Researcher: The target is an HTH MerR-type domain-containing protein from Microbacteriaceae: MRIGEVSRRSGVSARSLRYYEQLGLISSERESNGYRRYDDVAVERAIVIQLLFGMDFPREIVTSVLACTGDAPAEAHDALAEQLTRVREDLSARIATLTATRRSIDEFLAERAA

The starting nanobody, numbered sequentially along its chain, is: EVQLVESGGGLVQAGESLRLSCAASGSISYYLLTGWYRQPPGKQREGVAAIFLGINTRYAESVKGRFAISKANAKNTVYLQMNSLRPEDTAVYYCKVWTGSASYWGQGTQVTVSS

Co-folded model of the target and the binder:
């Protein structure tokens, strides 16, 4: 299928699809007429890539998720789990910071009302 | 290699419900996609519902609000709850998993909705 069909079926813009291809995350083949052709997996792959970037995962995590399969060696699964553990710890720290900030604002507002 | 076995299809009247099941031979917690596709008579196979990365669900517009996809990781099983069935939902329903490197399909189960 062509990039326009991949874009419509995935909900991923053609600009983003070209970017993902530039990063090596999606592949295409050139046809004799010069157009790029994508296989059926390209739609699902684009959706996964967009979801991972939308969750602010770094490119390294996106690459690891796409390489990690049920048949991949244990080292690949362990490496991905370690990367995700670090992301989880970072998110937890950010949540704690935001929670403390909100508590400080609540205390400020309560003091003024008194 | 992943083997998939669908069950739960059949003949029902419009407005009724069915629940499809898909048992996988491997752990579904590792799949990048687990989902349901259908092929209506004389038409190309189309996506119905899918779970991406184990957490993000996506539905075809024609089934939103009527169908619900779910999974039971401990049973390696993916479900499709189909409510308020219409004659246009008549199709062979296929379970699919995508591991990141390969796709695996079930043999399909027939769903027929009579008016």

How does it sit?

Modeller: Every structure and outcome here is a computed prediction, with no experiment behind it. The nanobody lies across a mostly helical face. In CDR2, Phe52, Leu53, Ile55 and Asn56 cover target Ile47, Val48, Leu51, Leu52 and Met55, while Arg58 hydrogen-bonds to the backbone of target Ser10. Target Glu44 meets CDR1's Leu33, hydrogen-bonds to framework Tyr37 and forms a salt bridge with CDR3's Lys96. Binder Trp98 and Gly100 reach target Arg45.

Researcher: The first round swaps leucine 53 to tyrosine. What happens?

Modeller: The predicted effect is negative. Leucine rests against target Val48, Leu51 and Leu52, whereas the variant cannot be placed reliably. A bulky ring with a hydroxyl may suit this greasy patch poorly.

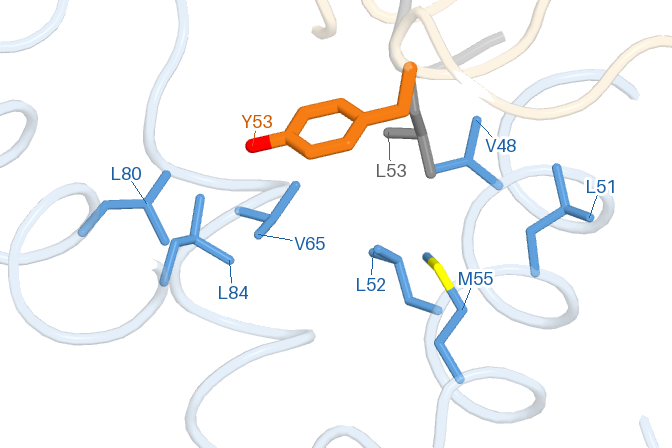
Leucine 53 to tyrosine near target Val48, Leu51 and Leu52, with the old side chain gray, the new orange and target residues blue. Here and below, any dashes link polar atoms that lie close in one sampled model; some don't hold up in repeat predictions, and the text doesn't count them.

Researcher: And leucine 53 to phenylalanine, with tyrosine 104 to phenylalanine?

Modeller: The pair comes out behind in the prediction, with no dependable pose. CDR3's Tyr104 has no steady contact to lose, so I suspect the ring at 53, though the swaps aren't separated.

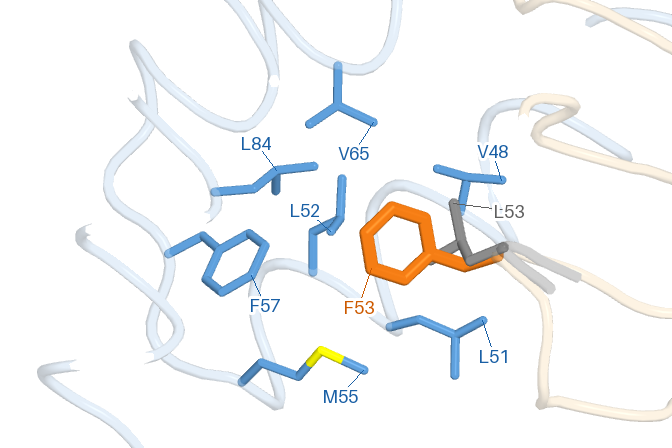
Leucine 53 to phenylalanine near target Val48, Leu51 and Leu52.

Researcher: Glycine 100 to glutamine, in CDR3?

Modeller: That is expected to hurt. Glycine's backbone hydrogen-bonds to target Arg45; with glutamine, placement becomes uncertain. A long side chain may crowd the loop.

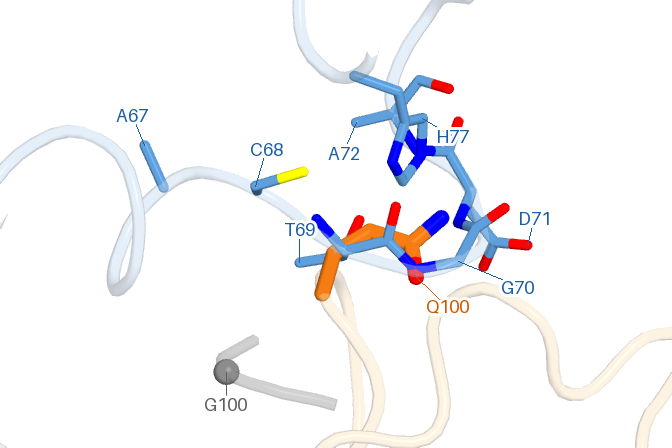
Glycine 100 to glutamine, overlaid on the earlier pose near target Thr69 and Gly70.

Researcher: Leucine 32 to arginine, with serine 103 to asparagine?

Modeller: The predicted effect is negative, and the pose is unresolved. CDR1's Leu32 leans on target Val65, while CDR3's Ser103 has no steady partner. Putting charge against a hydrophobic residue is a possible cause.

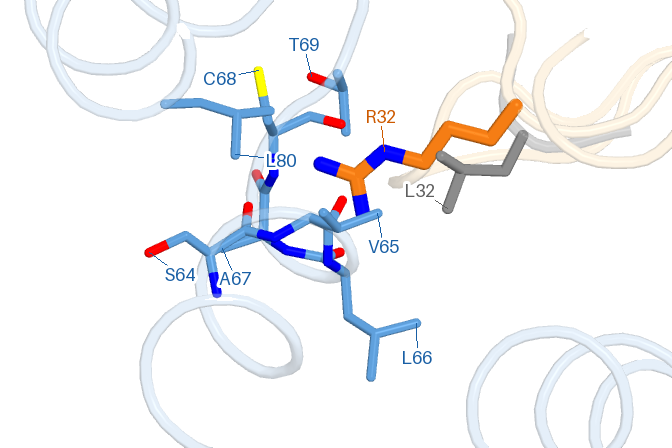
Leucine 32 to arginine, overlaid on the earlier pose near target Val65 and Leu66.

Researcher: Threonine 99 to serine, in CDR3?

Modeller: It comes out ahead in the prediction and becomes the incumbent, the design later swaps build on. Threonine only grazes target Cys68 and Thr69; serine settles against Thr69. Binder Tyr31 also gains contact with target Gly70, and binder Tyr104 a hydrogen bond to target Asp71. Dropping a methyl may let the loop sit closer.

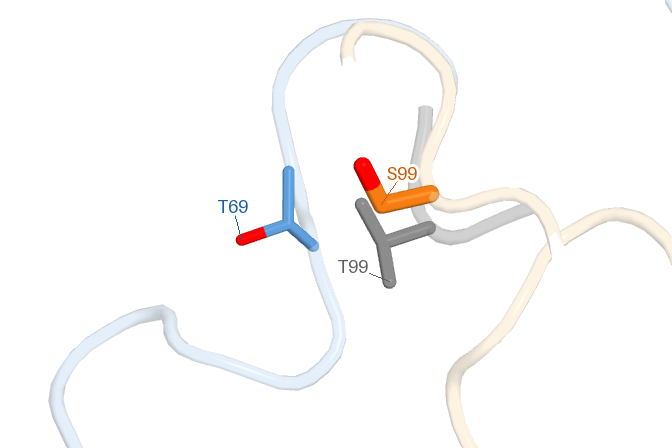
Threonine 99 to serine beside target Thr69.

Researcher: What about glycine 100 to threonine?

Modeller: It is expected to hurt badly. Glycine's backbone bond to target Arg45 gives way to an uncertain placement. Branching so near the backbone may be hard to accommodate.

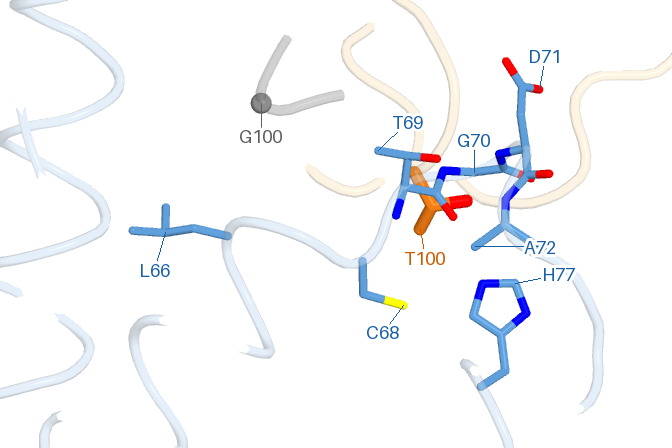
Glycine 100 to threonine, overlaid on the earlier pose near target Leu66 and Thr69.

Researcher: Tryptophan 98 to isoleucine, with serine 101 to asparagine?

Modeller: The predicted effect is positive, and both CDR3 swaps join the incumbent. Isoleucine keeps tryptophan's contacts with target Val41 and Glu44 but leaves Arg45. Position 101, previously just brushing target Thr69, now hydrogen-bonds to that arginine, plausibly a better match for its charged tip. Binder Gly100 gains a backbone bond to target Thr69, and binder Leu53 trades target Leu51 for Val65. CDR1 loses its contacts with target Leu66 and Gly70.

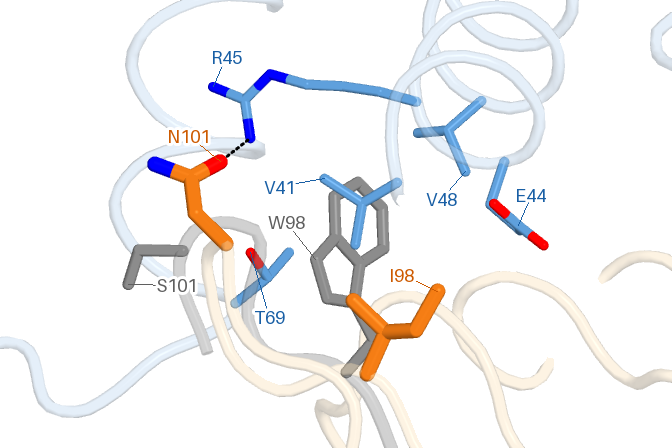
Tryptophan 98 to isoleucine and serine 101 to asparagine near target Val41, Glu44 and Arg45.

Researcher: Arginine 58 to glutamine?

Modeller: This falls far behind in the prediction. Arginine lies along target Ile47, and the variant finds no convincing position. Glutamine may lack the necessary reach or charge.

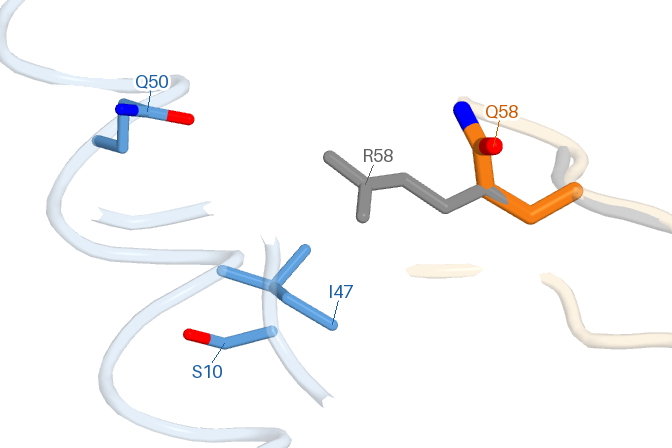
Arginine 58 to glutamine, overlaid on the earlier pose near target Ser10 and Ile47.

Researcher: How does leucine 32 to aspartate fare?

Modeller: The predicted effect is strongly negative. Leucine now nestles among target Glu44, Arg45, Val48 and Thr69; aspartate leaves the pose in doubt. Burying a negative charge beside that glutamate is probably costly.

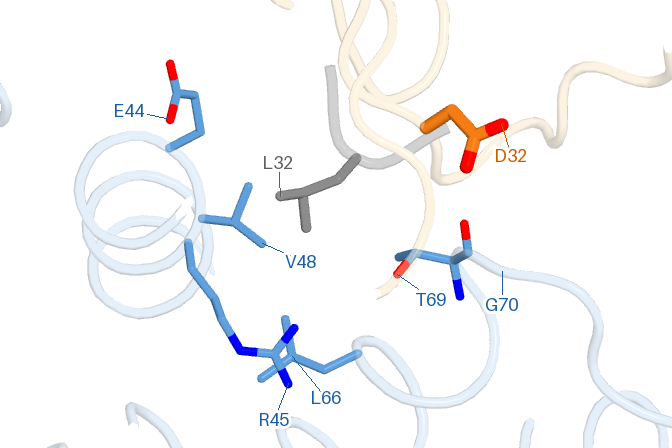
Leucine 32 to aspartate, overlaid on the earlier pose near target Glu44, Arg45 and Val48.

Researcher: And serine 99 back to threonine?

Modeller: That is expected to hurt considerably. Both residues only skim target Thr69 and Gly70, so the contacts don't explain it, but both comparisons at this position favor serine.

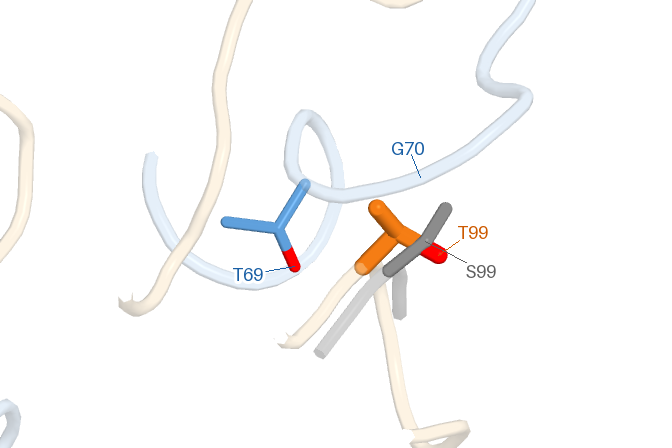
Serine 99 to threonine beside target Thr69 and Gly70.

Researcher: This round pairs leucine 32 to asparagine with arginine 58 to methionine.

Modeller: It comes out far behind in the prediction, without a trustworthy pose. Leucine's packing around target Val48 and arginine's against target Ile47 are both at stake, so either swap could be responsible.

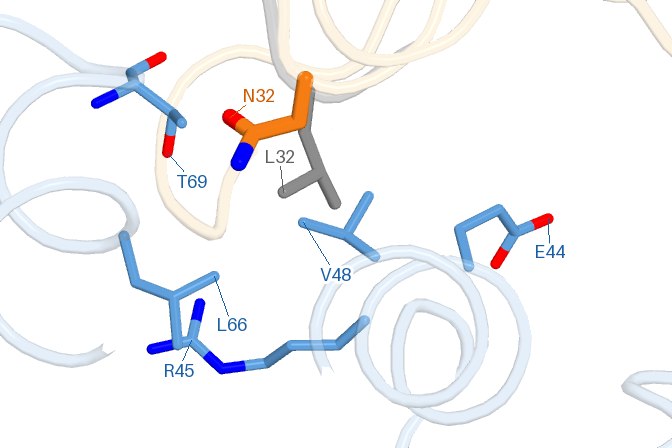
Leucine 32 to asparagine, overlaid on the earlier pose near target Glu44, Arg45 and Val48.

Researcher: Leucine 33 to serine, in CDR1?

Modeller: It is expected to help, and enters the incumbent. Both residues contact target Glu44, so the contacts offer little explanation. A small polar group may be a better neighbor for the carboxylate.

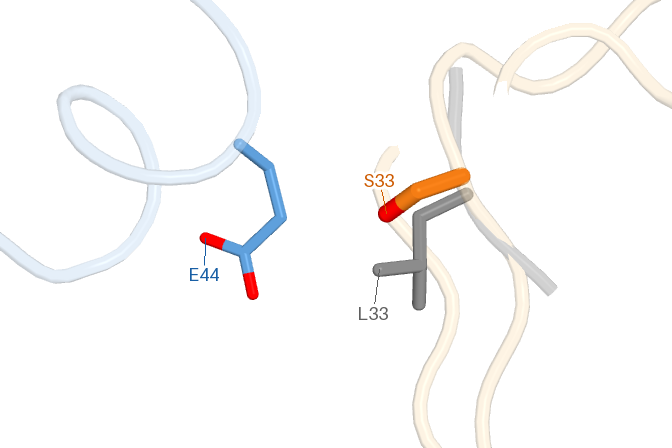
Leucine 33 to serine beside target Glu44.

Researcher: Tyrosine 30 to isoleucine, with isoleucine 55 to phenylalanine?

Modeller: Together they come out ahead in the prediction, and both carry forward. CDR1's position 30 still grazes target Cys68, Thr69 and Gly70, and position 55 still rests on target Leu51 and Met55. The ring may cover that hydrophobic pair better, but neither swap can be credited alone.

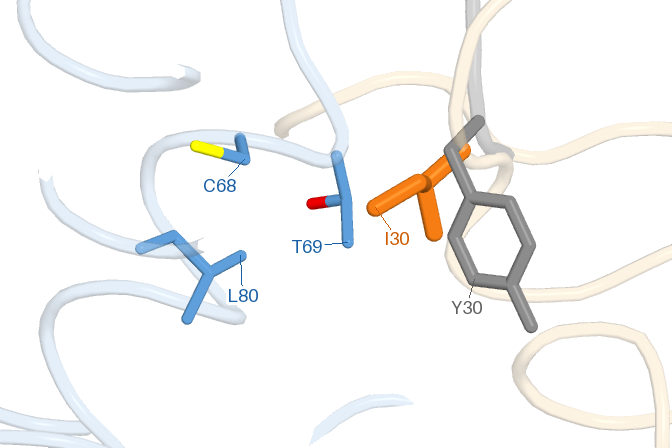
Tyrosine 30 to isoleucine near target Cys68 and Thr69.

Researcher: What of tyrosine 31 to serine?

Modeller: The predicted effect is strongly negative. Tyrosine only brushes target Thr69, and serine has no steady contact. However, binder Leu32 loses target Glu44 and Arg45, and binder Leu53 loses target Val65. New bonds from binder Ser33 to target Glu44 and binder Lys96 to target Asp40 don't compensate. The ring may support CDR1's shape.

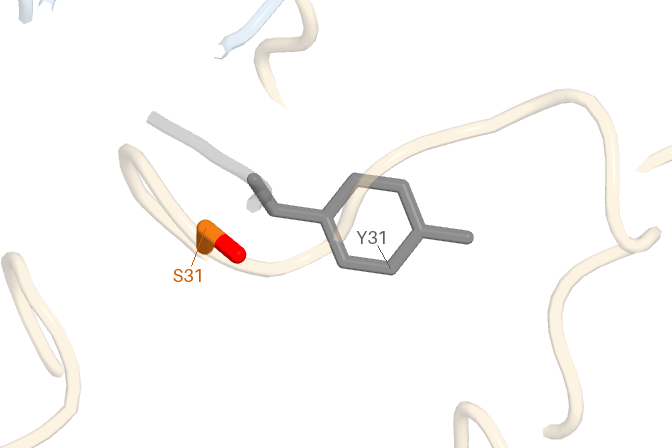
Tyrosine 31 to serine, with no target residue close enough to draw.

Researcher: Arginine 58 to tyrosine?

Modeller: It lands far behind in the prediction. Arginine bonds to target Ser10's backbone and lies against Ile47; tyrosine holds neither, although binder Gly100 regains its bond to target Arg45. A rigid ring seems unable to replace a long, flexible hydrogen-bond donor.

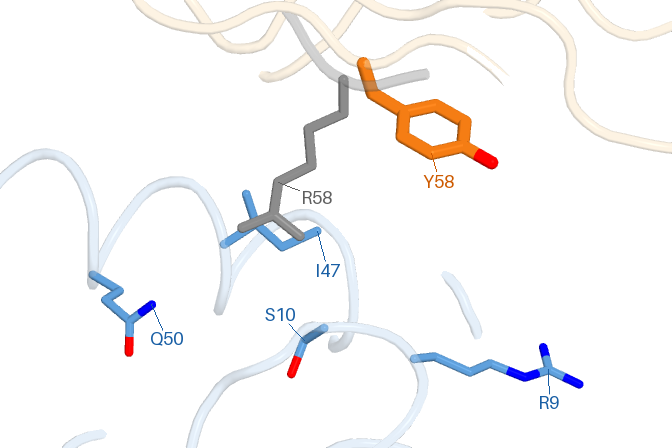
Arginine 58 to tyrosine near target Ser10 and Ile47.

Researcher: Glycine 100 to serine?

Modeller: The predicted effect is about neutral, so the incumbent keeps glycine. Serine retains the backbone bond to target Thr69 and adds hydrogen bonds to target Arg45, Leu66 and Thr69. Meanwhile, binder Lys96 loses its salt bridge and binder Asn101 its bond to Arg45. A small, unbranched residue apparently fits, with gains and losses cancelling.

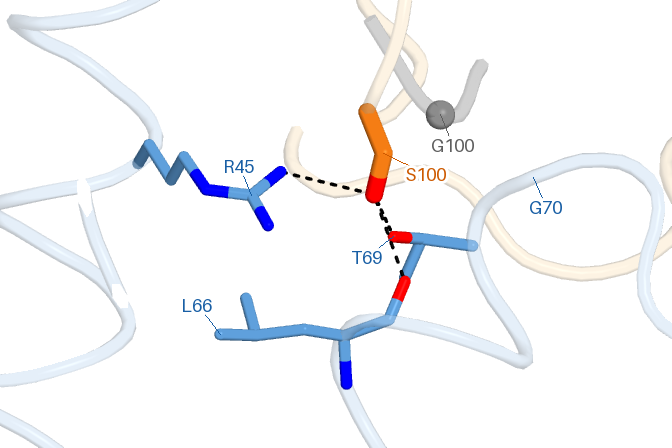
Glycine 100 to serine near target Arg45, Leu66 and Thr69.

Researcher: Isoleucine 98 back to tryptophan?

Modeller: That is expected to hurt. The ring reaches target Arg45 again, but the pose shifts. Despite some gains elsewhere, binder Leu32 loses target Glu44 and Arg45, and binder Phe52 loses target Val48. This round isolates position 98, suggesting that the smaller residue lets the other loops seat better.

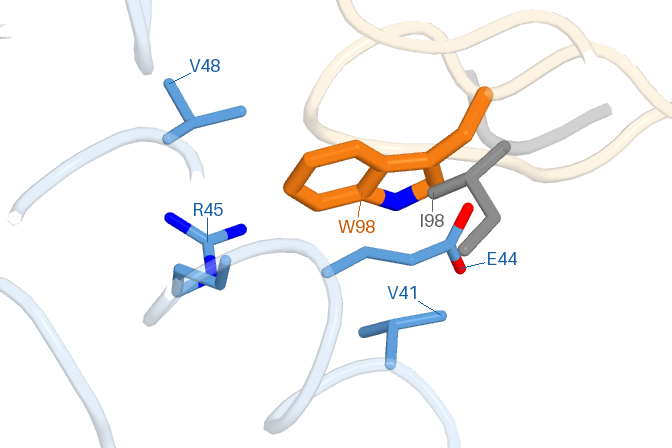
Isoleucine 98 to tryptophan near target Val41, Glu44 and Arg45.

Researcher: Phenylalanine 55 to proline?

Modeller: The predicted effect is large and negative. The ring's packing against target Leu51 and Met55 disappears, and binder Leu53 loses target Val65. Proline probably falls short and may distort CDR2.

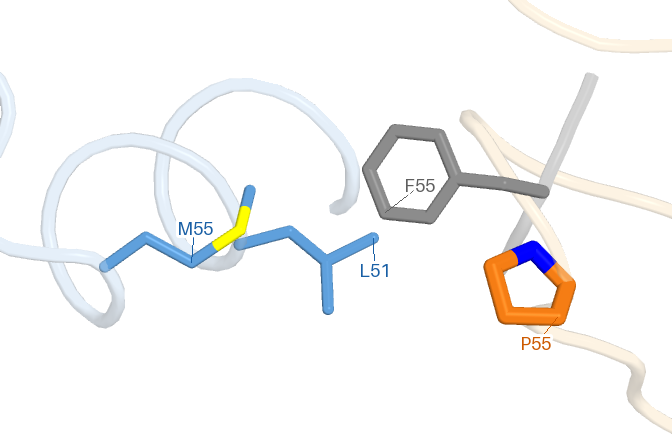
Phenylalanine 55 to proline near target Leu51 and Met55.

Researcher: Phenylalanine 52 to valine, with serine 103 to glycine?

Modeller: They come out far behind in the prediction. Valine keeps target Ile47 and Val48 but exchanges Glu44 for Leu51, while position 103 grazes target Val41 either way. Binder Leu32 moves from target Glu44, Arg45 and Thr69 to Val65 and Leu66. Losing the ring may rearrange the packing, though glycine's flexibility could contribute.

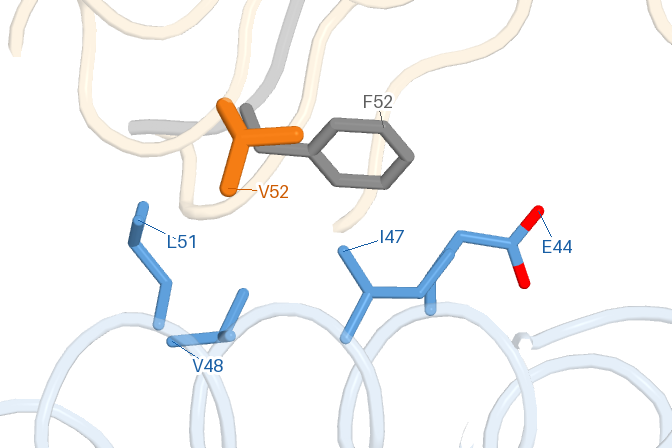
Phenylalanine 52 to valine near target Glu44, Ile47, Val48 and Leu51.

Researcher: Which design is best overall?

Modeller: The incumbent, carrying Ile30, Ser33, Phe55, Ile98, Ser99 and Asn101: EVQLVESGGGLVQAGESLRLSCAASGSISIYLSTGWYRQPPGKQREGVAAIFLGFNTRYAESVKGRFAISKANAKNTVYLQMNSLRPEDTAVYYCKVISGNASYWGQGTQVTVSS

It comes out far ahead of the start in the prediction, with moderate confidence in its interface.

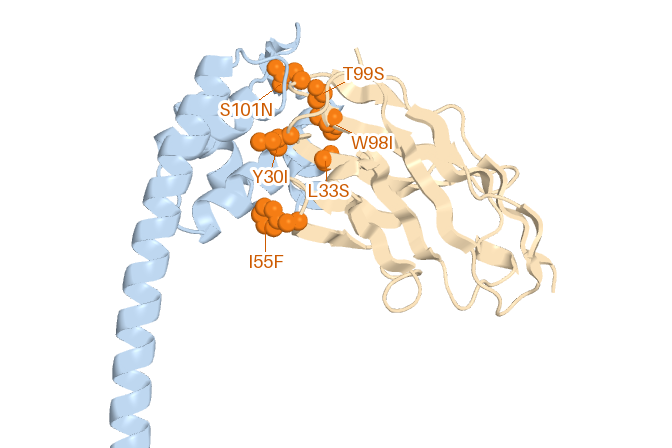
The final complex, with the target pale blue, the binder pale orange and side chains that differ from the start as orange spheres.

Researcher: So what does this target want from a binder?

Modeller: The predictions favor hydrophobic cover along the target helix from Val41 to Met55: leucines at binder positions 32 and 53, phenylalanines at 52 and 55, and isoleucine at 98. Around that core, binder Arg58 bonds to target Ser10, binder Lys96 to target Glu44, and binder Asn101 to target Arg45. They also favor small binder residues, Ser99 and glycine or serine at 100, against target Thr69, with Ser33 and Tyr31 in CDR1.

They disfavor charged or polar residues at 32, aromatic rings at 53, proline at 55, tryptophan at 98, threonine at 99, long or branched side chains at 100, and replacing Arg58. The evidence at 30, 52 and 101, and for phenylalanine over isoleucine at 55, comes only from paired swaps, so those preferences are less certain.